User: The target is a polysaccharide pyruvyl transferase domain-containing protein from Poribacteria bacterium.

Target sequence: MTHIPLITTTGRTNDNPGDTFIGVGLQYLFEQILGPQVWVLIDRFSPKGFRDFEDVIRNAPFLVYGGMPQYNNYDDWKHWYDDAMWRDFIIRWGLKVFTMAGGAGFSHPDISIDAYVAHCRKSKKTERIIRQRVEPSLCFTVRDAYAHALLNALEIPNRYLPCAAAWASRMWNIAPAEQRPYLILVPPSPRHTPKRSGHRRISRRSRLQQFADSWKNFYVILQENGYDVRVLCHAYREYNALRDTIPSEALWFHGDPYTLLRQYASAHTVVSARLHGSLPAYGIEGTRVLNLSVDVRGSAVEVFPKISNLRISGATPDALLSVIDQLKPSTTEDFRAPEKAYGKLIQSSLPSAIKEKKGQAFKLPLFNYMV

Starting minibinder: MSKKEKLQKELDETLEKILEEYEKKAKKIKKEYDENGFDDEDEEEYFKKIFELANKTFKLMFLAMKKFEKKME

Backbone model:
Amino acid sequence: MTHIPLITTTGRTNDNPGDTFIGVGLQYLFEQILGPQVWVLIDRFSPKGFRDFEDVIRNAPFLVYGGMPQYNNYDDWKHWYDDAMWRDFIIRWGLKVFTMAGGAGFSHPDISIDAYVAHCRKSKKTERIIRQRVEPSLCFTVRDAYAHALLNALEIPNRYLPCAAAWASRMWNIAPAEQRPYLILVPPSPRHTPKRSGHRRISRRSRLQQFADSWKNFYVILQENGYDVRVLCHAYREYNALRDTIPSEALWFHGDPYTLLRQYASAHTVVSARLHGSLPAYGIEGTRVLNLSVDVRGSAVEVFPKISNLRISGATPDALLSVIDQLKPSTTEDFRAPEKAYGKLIQSSLPSAIKEKKGQAFKLPLFNYMV
Amino acid sequence: MSKKEKLQKELDETLEKILEEYEKKAKKIKKEYDENGFDDEDEEEYFKKIFELANKTFKLMFLAMKKFEKKME
């Protein structure tokens, strides 16, 4: 039986559902071309996963490498690092990779694209790591203009297409609920709370209190302006930080990404400080979305003109209310062009042997690629 | 047991030991984060430690495989 490895960050390494939504959306996009597939999810930071699935990986017709803010300055020790997996395994084994839905890093949302690219290019390590991915890659897609500009500056062919997480609801067949009474408010990780006041460090307790107070204020203002608000946390730490300040019936969290995404189906409007709250919610037809950027990753929503994008530092209650009144709902039509572009890219990038076999067996179950 | 089978078994045992050490260290890092981490500064340090551990472990696995390949020549 032939399986397709999907490499992303999942499971024990990352409790956040965003990487799961990317992976699920990629499965949808590939299955539109290939029909149903058997996917093997591998955490890119799990050497055990690579070892346990070595035969599957080495015999696969191709790999899909999904998402992550991987186009950043790798000299910054706060960014993702998977150089050995690429250098010592993917390249050495001659594997072919769809390198999909990657994005820019964690820079302040006010940094210009030119400054971001210049910063990344100062690093010999950054250029080396990114260029190593060229040889095994069948194609590159990037989800934001920062990553797009960086790859263009490195002369690496790529496609600027919406993050695959926007298709997670389609893969899971999550439709809008019959009634959608809620505005869903999605807080970021508490890490975006200021760490200093002038020269003085702010204590952890005080930072968590500031986080809770800030998001309570958004909750109260929206409630007072007639919205039935639910605060949806992507991680337990946000839930735990807010549980003493937001009423329990209005504070939502679920560890299962499918169940979490289904909660968005009950909302007419989503106001999210998480990229992977905004995009999967927008994928549910009829959803109005306001994104609150906490870093350059939030710029990935700008591929969809109907999504409004504000920097969280400038997202006063009055600004939120004004923008919310102007939001337009997502439609199936919003996805037709990017979905078609993904399909053409995937079809044209398939290895020649797979194109011939898939044409003959497209309506058949998976087949053994390796002999 | 043939020489080839003995070398393969030696490689498999070496990789198992490398991965057992990885799992032990990863569990310790996770436990420290779960018990002592309260905010995103701790989360970023957790991811940095986990990613560095994973990358080092990949390097060790590669070196073991390379050594095995030389013995098979």

Expert: All structures and binding outcomes here are computed predictions, not laboratory measurements.

User: How do the binder mutations Ala26Phe, Asn36Ala, Phe38Gly and Met65Tyr affect the favourability of binding?

Expert: It is predicted to go up, making this candidate the parent. Tyr65 keeps methionine's contact with target Phe89, reaches Trp93 and hydrogen-bonds to Arg51 and Glu54, plausibly suiting a patch both aromatic and charged. Binder Phe26 gains contact with target Arg12, while positions 36 and 38 let go of target Arg204. No mutation earns sole credit.

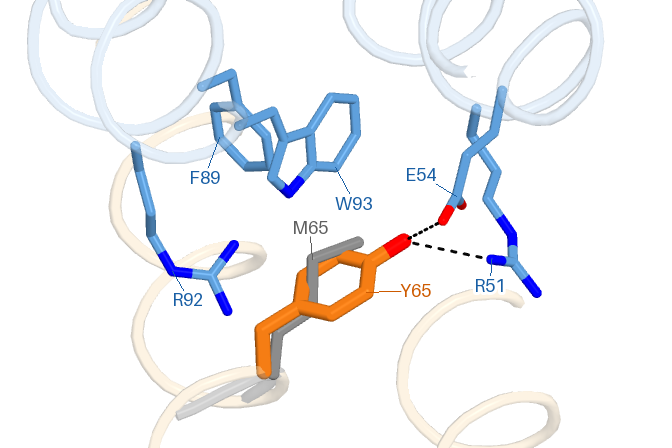
Met65Tyr, with the old side chain gray, the new orange, and target Arg51, Glu54, Phe89, Arg92 and Trp93 blue. Each close-up shows one of several predicted models, with close polar atoms joined by dashes; only those that persist from model to model count as bonds in the text.

User: Were the parent to carry Phe58Ala and Tyr65Arg, how would it fare?

Expert: Likely far worse, with a shifted pose. Ala58 gives up phenylalanine's packing among target Pro47, Phe50, Ala84, Met85 and Phe89, probably leaving a hydrophobic gap. Binder Arg65 pairs with target Glu54 but approaches the like-charged Arg51 and Arg58.

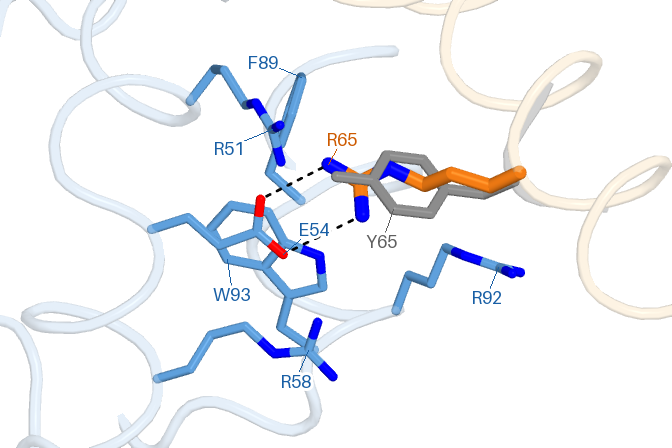
Tyr65Arg beside target Arg51, Glu54 and Arg58.

User: Is binding diminished with Tyr22Arg and Phe47His?

Expert: Yes, predicted binding falls sharply. Binder Tyr22 hydrogen-bonds to target Phe45's backbone, and binder Phe47 rests against target Asn14 and Trp80. Neither polar replacement holds a lasting contact, and the binder moves.

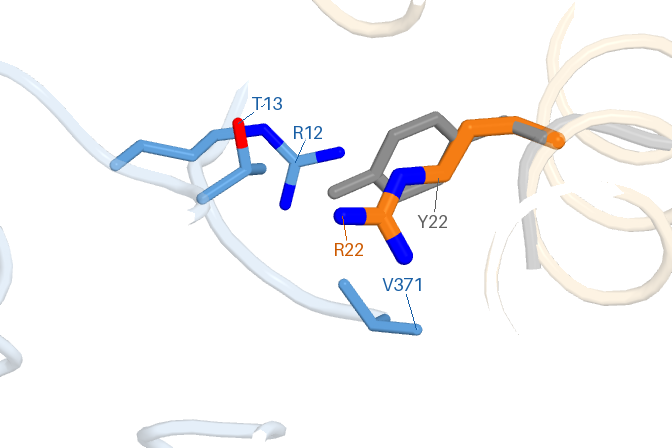
Tyr22Arg, with the old binder overlaid on the new pose, and target Arg12, Thr13 and Val371.

User: What do Asp12Tyr and Ala54Ile do to binding favourability?

Expert: It goes down in the prediction. Tyr12 trades a salt bridge with target Arg51 for packing. Binder Ile54 touches target Phe45 and Pro47 as alanine does, but its bulk may explain why contacts elsewhere loosen.

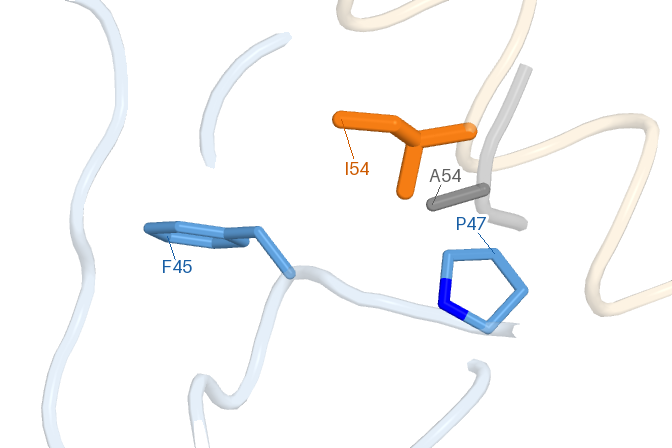
Ala54Ile beside target Phe45 and Pro47.

User: How would a candidate with Asp12Trp and Glu69Val compare?

Expert: Likely on par, so the parent stays. Salt bridges to target Arg51 and Arg92 disappear; the tryptophan only grazes Arg51, and the valine meets target Tyr369. Binder Asp12 thus seems dispensable, casting suspicion on Ile54 in the previous candidate.

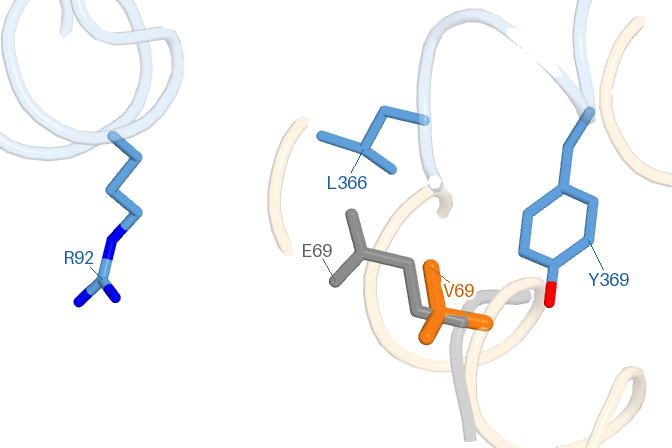
Glu69Val with target Arg92, Leu366 and Tyr369.

User: Do Phe26Ala, Ala54Ser, Asn55Asp and Tyr65Glu diminish binding?

Expert: Yes, it is predicted to weaken. Ala26 loses target Arg12, while binder Ser54 and Asp55 both hydrogen-bond to the target backbone. Binder Glu65 pairs with target Arg92, but abandons the aromatic packing and sits near target Glu54, where repulsion may cost it.

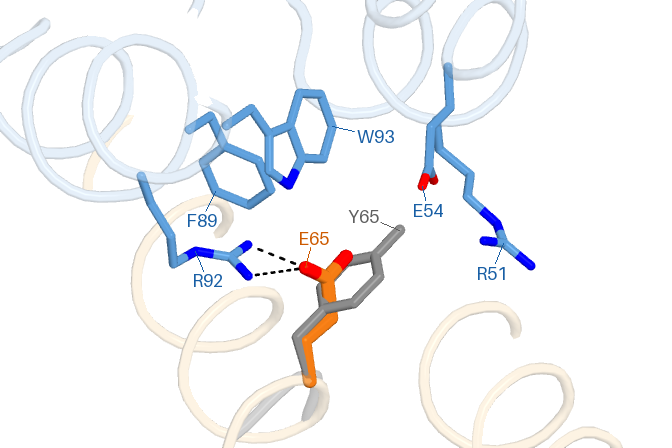
Tyr65Glu among target Glu54, Phe89, Arg92 and Trp93.

User: How does favourability respond to Tyr22Asp, Asn55Arg, Phe62His and Glu69Tyr?

Expert: It is essentially unaffected in the prediction, and the parent stands. Asp22 swaps tyrosine's contacts for a salt bridge to target Arg12, and binder Arg55 swaps backbone hydrogen bonds for packing against target Tyr81. Binder His62 keeps phenylalanine's partners, while position 69 switches from target Arg92 to Arg58. Gains may offset losses.

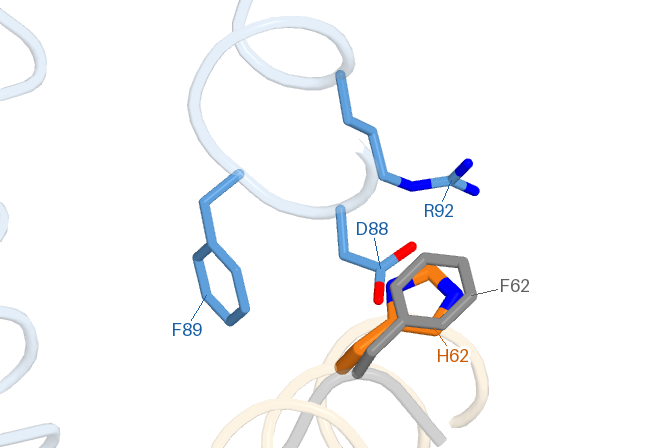
Phe62His beside target Asp88, Phe89 and Arg92.

User: Were the binder to carry Phe26Asp, Tyr33Arg, Asp40Glu and Glu52Gln, how would it fare?

Expert: Likely level with the parent, which is retained. Positions 26 and 52 lose target Arg12 and His79, respectively. Binder Arg33 replaces a hydrogen bond to target Arg237 with a salt bridge to Asp15, and position 40 moves its bridge from target Arg207 to Lys195. These charged surroundings appear to accept alternative pairings.

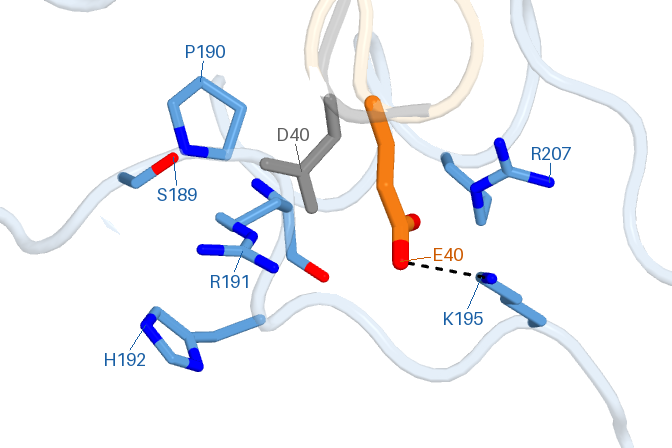
Asp40Glu with target Pro190, Arg191, Lys195 and Arg207.

User: Is binding diminished with Tyr22Trp and Lys59His?

Expert: No, predicted binding is enhanced, and this candidate becomes the parent. Trp22 loses tyrosine's hydrogen bond, but its broader ring covers target Ser46 as well as Pro47 and Lys48. Binder His59 removes a positive charge near target Arg87 and hydrogen-bonds to Asp88. Either mutation, or both, could be responsible.

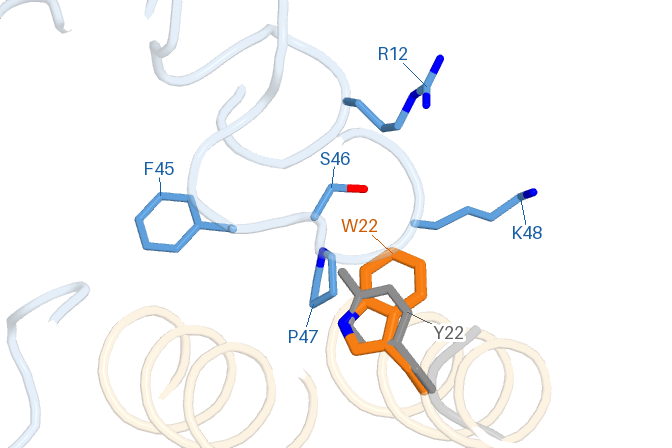
Tyr22Trp beside target Phe45, Ser46, Pro47 and Lys48.

User: How do Leu15Glu and Asn55Ser affect favourability?

Expert: It is predicted to drop steeply. Glu15 forms a salt bridge with target Arg51 in place of leucine's packing, and binder Tyr65 loses its hydrogen bonds, perhaps through competition for that arginine. The shorter Ser55 loses asparagine's bonds to the target backbone at Tyr81 and Ala84.

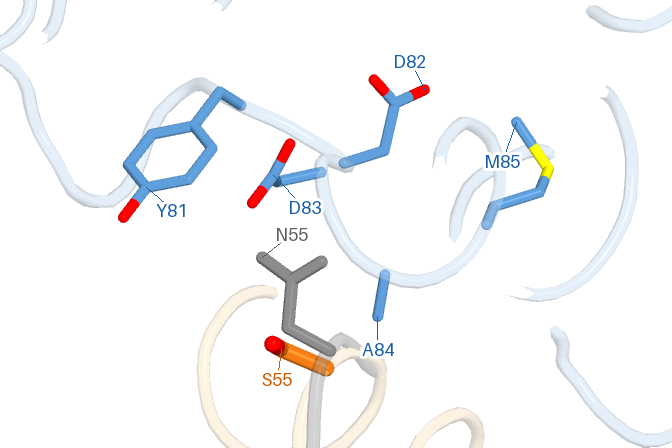
Asn55Ser beside target Tyr81 through Met85.

User: How would Tyr33Pro with Glu43Asp fare against the parent?

Expert: Likely worse. Pro33 loses target Arg237 and may distort the binder's first helix. The shorter Asp43 picks up that arginine but surrenders glutamate's links to target Ser189 and Arg191.

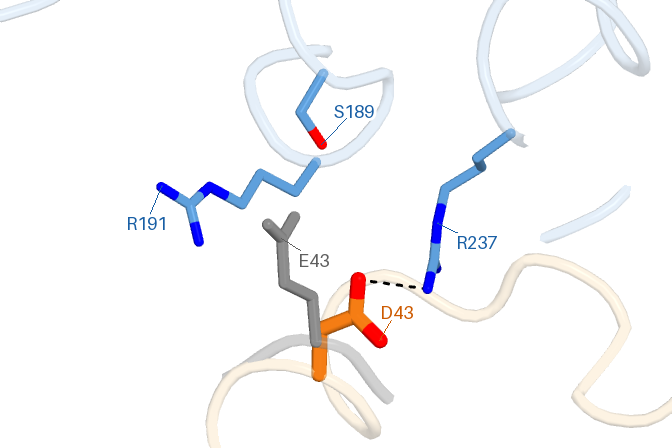
Glu43Asp with target Ser189, Arg191 and Arg237.

User: Do Asp34Tyr, Glu43Gln, Glu44Tyr and Phe51Met diminish binding?

Expert: Yes, greatly, according to the prediction, and the binder repositions. None of the new residues settles against the target, though Asp34 makes no stable contact either. The glutamates' salt bridges to target Arg191 and Lys195 vanish, as does binder Phe51's packing against target Phe45, Met68 and His79 through Asp82. Both losses probably matter.

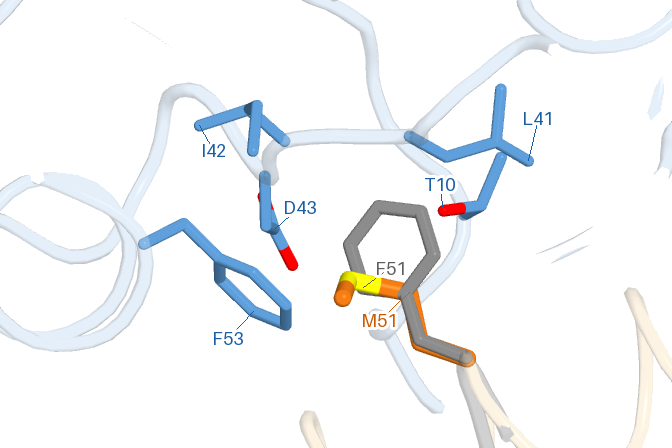
Phe51Met, with the old binder overlaid on the new pose, and target Thr10, Leu41, Ile42, Asp43 and Phe53.

User: What happens to favourability with Glu10Gln, Phe47Glu, Phe51Arg and Tyr65Met?

Expert: Computed favourability falls a long way. Position 10 stays out of contact. Binder Glu47 leaves target Asn14 and Trp80 for Arg191, and binder Met65 retains only target Phe89. Binder Arg51 lies against target Phe45, Trp77 and His79, but probably fills this largely aromatic pocket less well than phenylalanine.

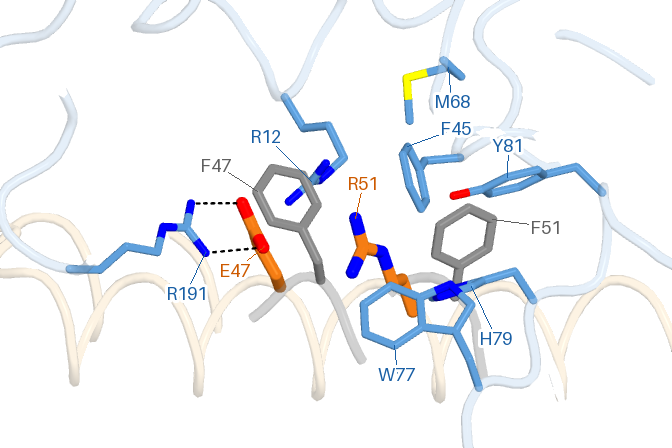
Phe51Arg and Phe47Glu with target Phe45, Met68, Trp77, His79 and Arg191.

User: Which design is best overall?

Expert: The parent carrying Tyr22Trp, Ala26Phe, Asn36Ala, Phe38Gly, Lys59His and Met65Tyr. It is predicted to bind far better than the start, with a confidently modelled interface.

Final sequence: MSKKEKLQKELDETLEKILEEWEKKFKKIKKEYDEAGGDDEDEEEYFKKIFELANKTFHLMFLAYKKFEKKME

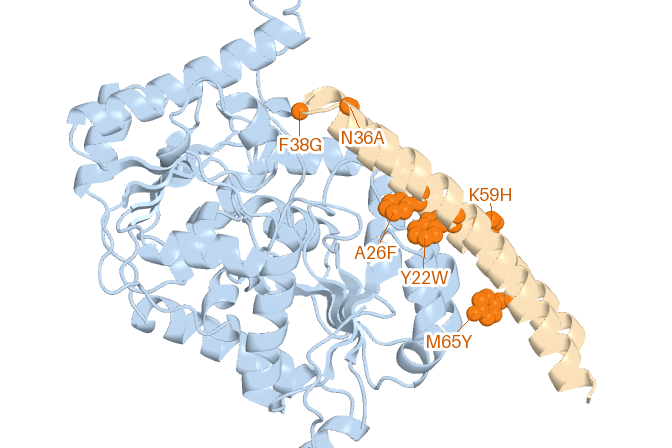
The final complex, with the target pale blue, the binder pale orange and side chains differing from the start as orange spheres.

User: What does this target want from a binder?

Expert: The predictions favour an aromatic face on the binder's second helix: Phe47, Phe51 and Phe58 for packing, and Tyr65 for both packing and hydrogen bonds. They also favour a small Ala54, a nonpolar Leu15, and acidic residues, notably Glu43 and Glu44, facing the target's basic patch. Binder Trp22 and His59 help as a pair, while positions 12, 26, 62 and 69 appear more tolerant.

The predictions argue against shrinking or charging those second-helix aromatics, crowding position 54, putting proline in the first helix, or dropping Asn55's hydrogen bonds without replacement contacts. Because every candidate combines mutations, these preferences for individual positions remain inferences.